# Designing a minibinder for a PRC-barrel protein

The target is a PRC-barrel domain-containing protein from *Acidimicrobium ferrooxidans*.

Target sequence: MIAMAWLVNERGRVLGTLDAAGPVIWHTEDSHGLLISTPIALWSGLGELGDALALALDRNGLVRSTVRLHPWRPRLVVAPWRIVVLPRALWHDAPPSAGDRLEVRR

Starting binder: SGKSTIVAFGDGTPPADPDETERILERLLERLERALREGEPFGPFTREELERLIRSARERLADMRRRRRA

Predicted starting complex, target first:
Amino acid sequence: MIAMAWLVNERGRVLGTLDAAGPVIWHTEDSHGLLISTPIALWSGLGELGDALALALDRNGLVRSTVRLHPWRPRLVVAPWRIVVLPRALWHDAPPSAGDRLEVRR
Amino acid sequence: SGKSTIVAFGDGTPPADPDETERILERLLERLERALREGEPFGPFTREELERLIRSARERLADMRRRRRA
Repeated sequence: MIAMAWLVNERGRVLGTLDAAGPVIWHTEDSHGLLISTPIALWSGLGELGDALALALDRNGLVRSTVRLHPWRPRLVVAPWRIVVLPRALWHDAPPSAGDRLEVRR
Repeated sequence: SGKSTIVAFGDGTPPADPDETERILERLLERLERALREGEPFGPFTREELERLIRSARERLADMRRRRRA
């Protein structure tokens, strides 16, 4: 179990709380995102509820790309530095997009 | 509620540079191709899922190499 972190945008707004993990079975508790400290992750949607958004971050916190993660569809996520995964509850109203600058704050 | 499985690939730390990311992706591709070729399991993925992931990895590697050469 890894200590939680906060995802913050460039205006200082907290977008959500992140749990950090290595090889992980992700629960669908929609209140937290996931911080993956490796640049590569594989997603398996084995009958999972809802969508998620993977953010490919560089070391300056810039979102270089995003990948929609869908149930029943495998996806490869490659980032310059780290990956943040946000369940739909954390991106539906104003999801981050490529070009946004974010900070993972502990 | 359901679950999703995410397989983080690498050594658990962020890469020092883009060349390290490329090497990690190359290693992943080798592992996926071996799994498909030898019929060995890799994570929770079916054969069809492995084929899709291999195509994605090859495309991404090609893009990274192209950007490096430019």

All structures and effects on binding are computed, not measured, and reflect how a structure prediction model judges the interface.

## The binder's strand and neighbouring contacts

The first candidate, with binder substitutions G2S and A8H, is predicted to bind more weakly than the start. S2 stays as peripheral as the glycine. H8 reaches further than alanine, touching target I36 and hydrogen bonding to the backbone of target G22, but binder F9 stops packing against target I40. Accommodating the histidine may disturb its neighbour.

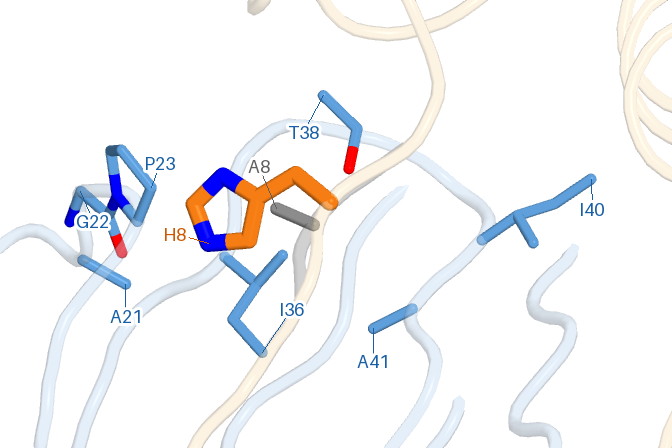
A8H near target G22, I36 and I40, with the old side chain gray, the new one orange and target residues blue. In every panel, a dashed line is a polar contact in that particular model; the discussion ignores those that don't recur across predictions.

I6W with P44Q ranks lower than the start. I6 pairs its backbone with target V24 and rests against target W26 and W43. Tryptophan reaches a wider hydrophobic patch, including target L34, I36 and V85, but the backbone bonds to target V24 and W26 disappear. Its bulk may spoil the strand pairing. Q44 keeps the proline's contact with target L46.

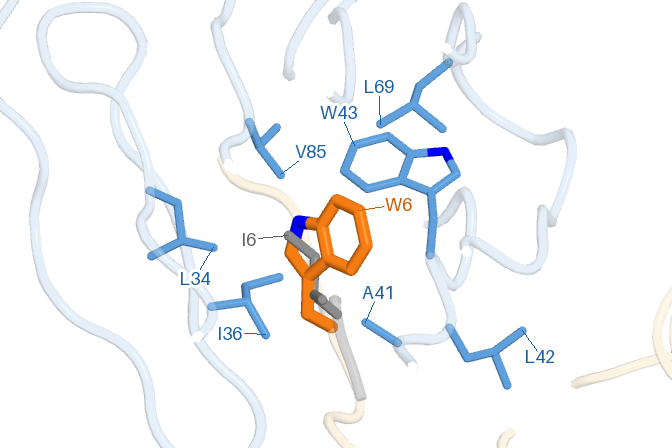
I6W among target L34, I36, W43 and V85.

Combining I6V, F9M, I24V and L53P gives a poorer predicted binder. It docks differently: V6 and M9 have no stable partners, V24 moves from target P39 and I40 to P74, and P53 leaves target P74–L76 for P23. No single substitution can be blamed.

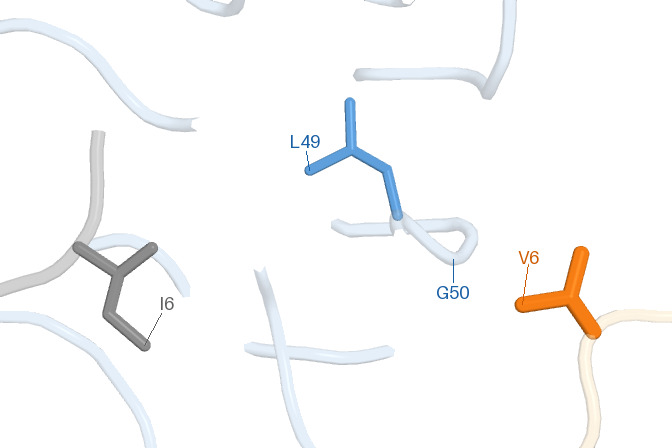
I6V near target L49 and G50, with the old binder overlaid on the new placement.

With I6L and L25Y, computed binding drops sharply. The model cannot place this binder reliably, so there are no new contacts to interpret. I6 lay against the target's tryptophans and L25 against target I40; either site may be sensitive to side-chain shape.

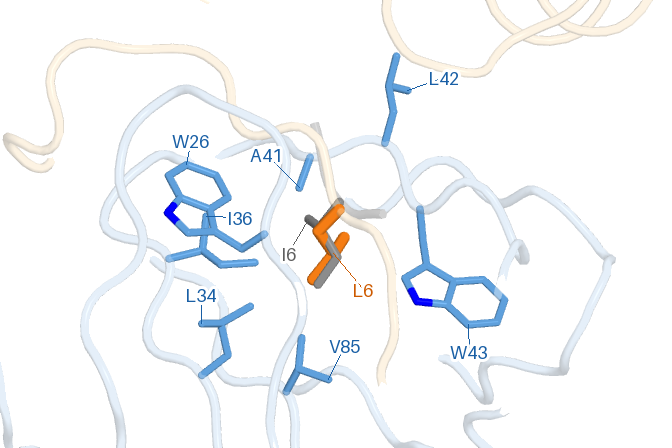
I6L beside target W26, I36 and W43.

## The binder's loops and helices

The candidate carrying K3R, P14E and E49I ranks lower than the start. R3 hydrogen bonds to target H27, and I49 still touches target P74. However, E14 gives up the proline's contacts with target S37, W81 and R82, and backbone pairing with target V24 and W26 is lost. A flexible, charged side chain may suit target W81 less than a proline ring does.

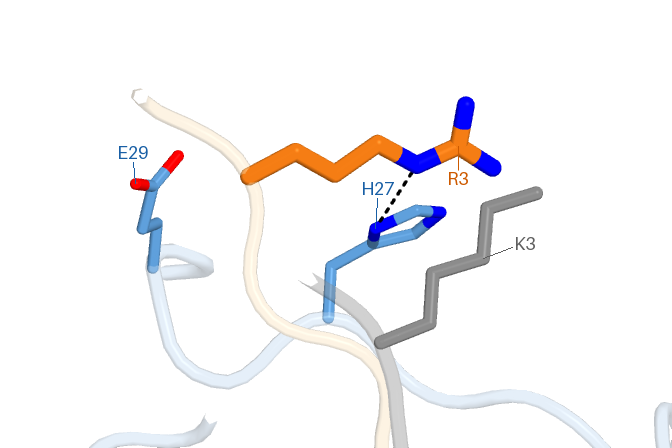
K3R near target H27 and E29, with the old binder overlaid on the new placement.

A8K plus D11F is far less likely to bind, by the model. Both original residues only graze the target, around T38, and the candidate has no dependable docking arrangement. There may be little room for larger side chains, though the contacts do not establish this.

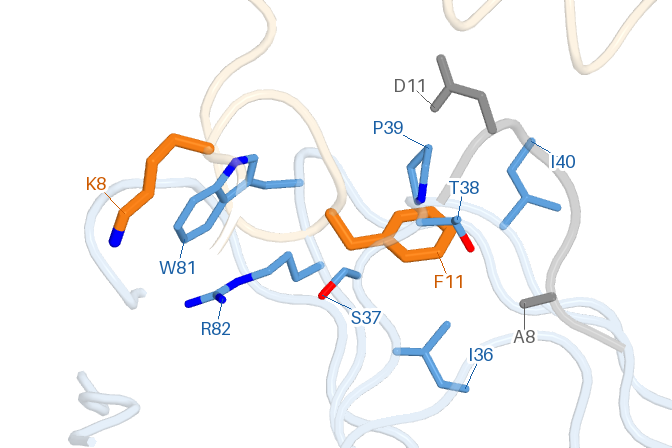
A8K and D11F overlaid on the earlier complex, near target I36–I40, W81 and R82.

G2P, S4G and I24R together are predicted to bind more tightly, giving the new best design so far. P2 finds target L49. G4 surrenders the serine's bonds to target W26 and E48, while R24 keeps contact with target P39 but not I40. These changes do not readily explain the gain; proline and glycine may let the binder's N-terminus settle differently.

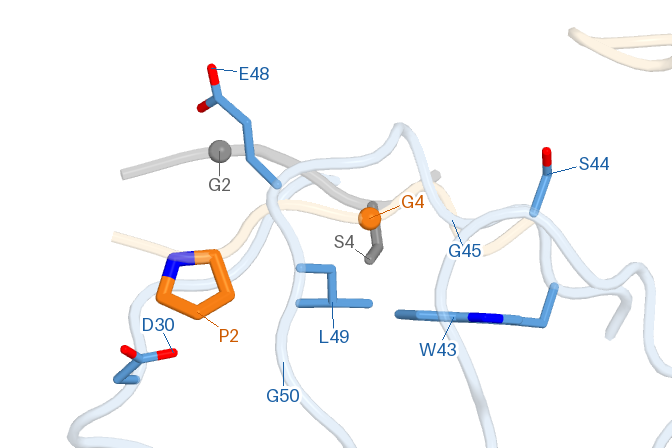
S4G and G2P near target W43, S44, E48 and L49.

Adding T5A and R52Q leaves computed binding about the same, and neither is kept. A5 retains the bond to target S44, which runs between backbones and needs no threonine side chain. Q52 touches target P74 as arginine did. Binder R60 gains a hydrogen bond to the backbone of target V78, without evident net benefit.

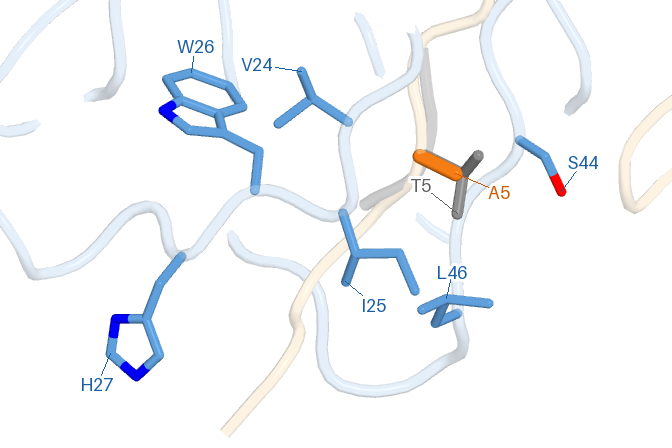
T5A near target I25, W26 and S44.

T21V with E49D ranks higher, and both are carried forward. V21 still meets target P39, and D49 still meets target P74. Valine replaces a hydroxyl with a methyl group, which may suit the nonpolar proline ring. Contacts also shift elsewhere: binder K3 pairs with the backbone of target E48, T5 adds a bond to target S44, I6 trades target V85 for A41, and R52 leaves target P74. Either substitution could be responsible.

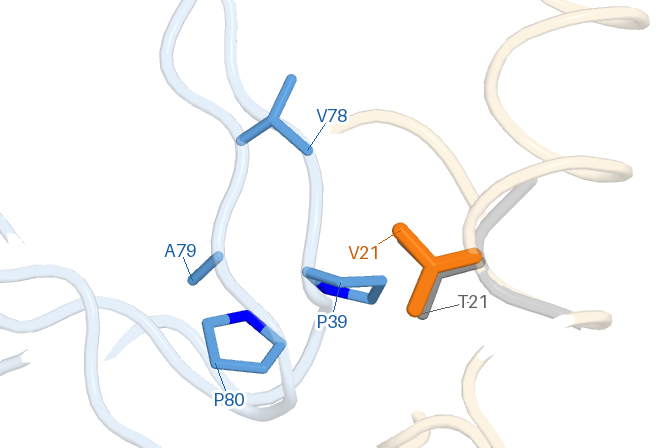
T21V beside target P39 and V78–P80.

## The surface around target I40 and L42

P2Y, G12A, A16S and L25Q make a much poorer predicted binder than the best design so far, with no reliable placement. Previously, P2 touched target H27, G12 skimmed target S37 and T38, and the A16 backbone bonded to target R59. L25 sat against target I40 and V78, so putting a polar amide there is one plausible cost.

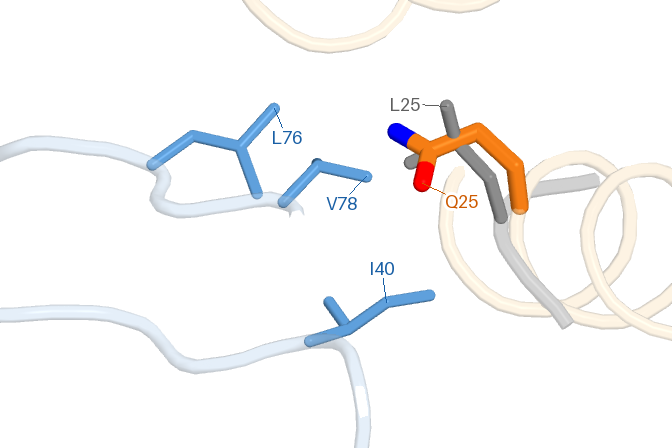
L25Q overlaid on the earlier complex, near target I40, L76 and V78.

With F9N and R24S, computed binding falls steeply and the docking becomes uncertain. F9 both covered target I40 and paired with its backbone, while R24 lay against target P39. Shorter polar side chains probably cannot cover this nonpolar surface as well.

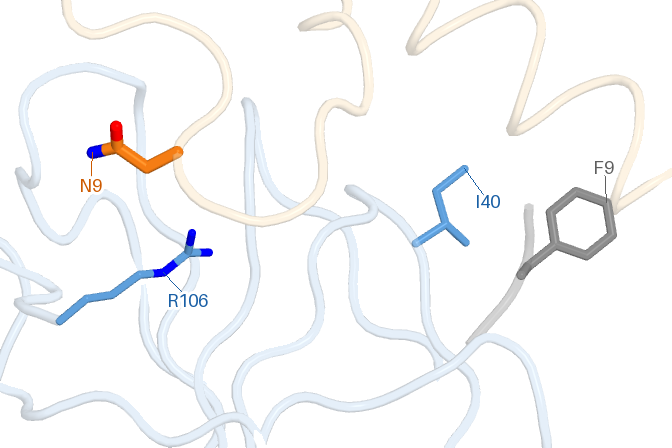
F9N overlaid on the earlier complex, near target I40 and R106.

The combination of I6Y, A8M and L25P ranks far lower, and no trustworthy complex emerges. I6 fitted among target W26, I36, A41 and W43, with A8 against target P23. Enlarging both could crowd the strand, while proline at binder position 25 could distort the first helix where it faces target I40 and V78.

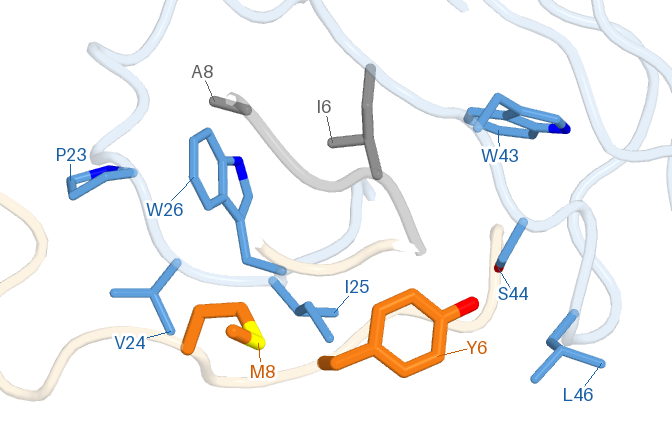
I6Y and A8M overlaid on the earlier complex, near target P23–W26 and W43.

A candidate with P2T, L32A and P44I is predicted to bind much more weakly. T2 exchanges target H27 for D30 and P87, and binder K3 loses its backbone pairing with target E48. I44 keeps the proline's partners, and A32 loses only a glancing contact with target L42. These modest changes hardly explain the drop; the binder's own fold may depend on L32 or P44.

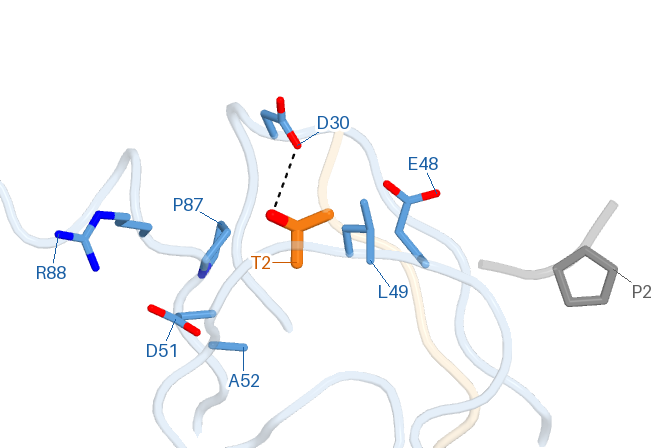
P2T near target D30, E48 and P87, with the old binder overlaid on the new placement.

F9L with F45E is far less likely to bind, by the model, which finds no convincing arrangement. The aromatic rings had covered target I40 (from F9) and target L42, W43, S44 and P74 (from F45). Burying a glutamate on this largely nonpolar patch is probably costly, though F9L may contribute.

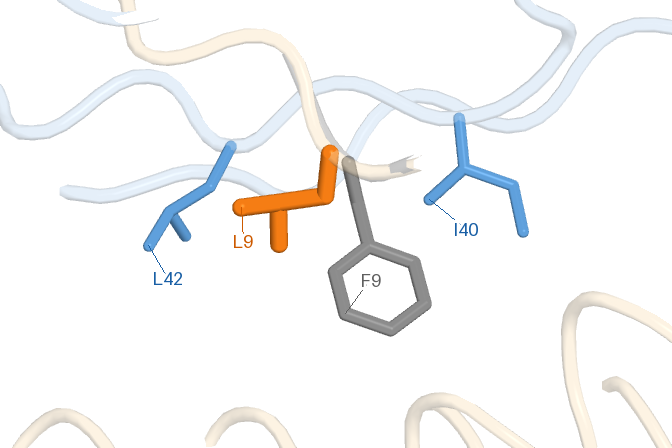
F9L beside target I40 and L42.

R24E, P44K and F45V also rank far lower. V45 no longer holds onto the target, and E24 and K44 only brush it. Binder F9 picks up target L42, but L28 loses it, S56 leaves target L76, and K3 unpairs from target E48. Both candidates lacking F45 fare badly, suggesting that its ring matters, although neither isolates it.

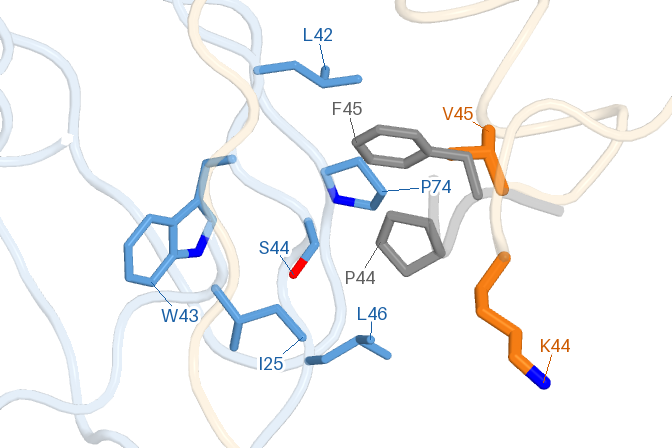
F45V and P44K near target L42–S44, L46 and P74.

## The strand's flank and target P74

With G4S, V7M, A16D and R52I, computed binding goes up, and all are kept. The restored S4 makes a backbone hydrogen bond with target S44. M7 preserves pairing with target L42, while its longer side chain reaches target V24 and L42. D16 retains the backbone bond to target R59, and I52 meets target P74, which arginine had left. The added nonpolar contact may outweigh the loss of P2's contact with target H27 and K3's pairing with target E48.

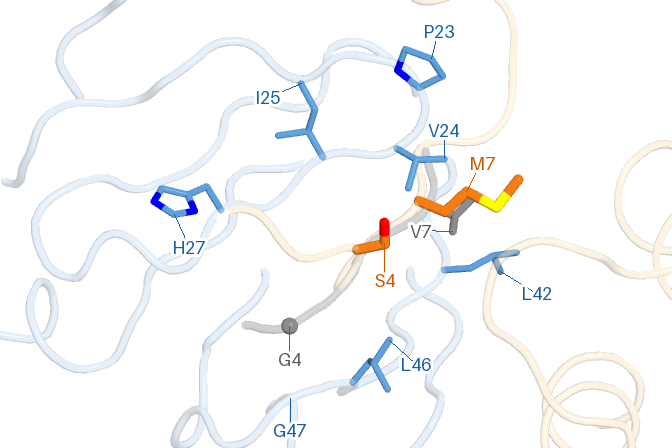
V7M and G4S near target V24, I25, L42 and L46.

## The whole interface

This candidate is the best overall and a far better predicted binder than the start. It carries G2P, V7M, A16D, T21V, I24R, E49D and R52I.

Final binder: SPKSTIMAFGDGTPPDDPDEVERRLERLLERLERALREGEPFGPFTREDLEILIRSARERLADMRRRRRA

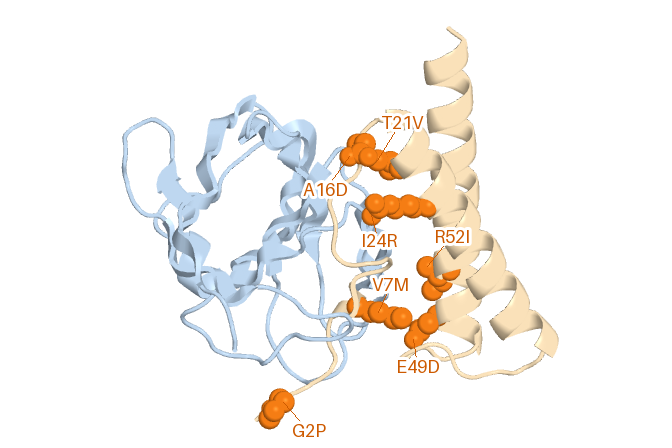
The final complex, with the target pale blue, the binder pale orange and side chains that differ from the start as orange spheres.

The predictions favor a binder whose residues 5–9 pair, backbone to backbone, with target P23, I25, I40, L42, S44 and G45. Because substitutions always come in groups, the side-chain preferences are inferences: isoleucine at binder position 6 against target W43, a longer nonpolar residue at 7, a small one at 8 and phenylalanine at 9.

Around this strand, the predictions favor mostly nonpolar cover. Binder P14 and P15 sit on target W81, V21 on target P39, L25 on target I40 and V78, and L28, F42 and F45 on target L42. Binder I52 and L53 cover target P74.

They disfavor enlarging binder positions 6 and 8, removing the rings at 9, 14, 44 or 45, making 25 polar, and putting proline into either helix. Extra side-chain contacts appear to be a poor trade when they cost the strand its backbone pairing.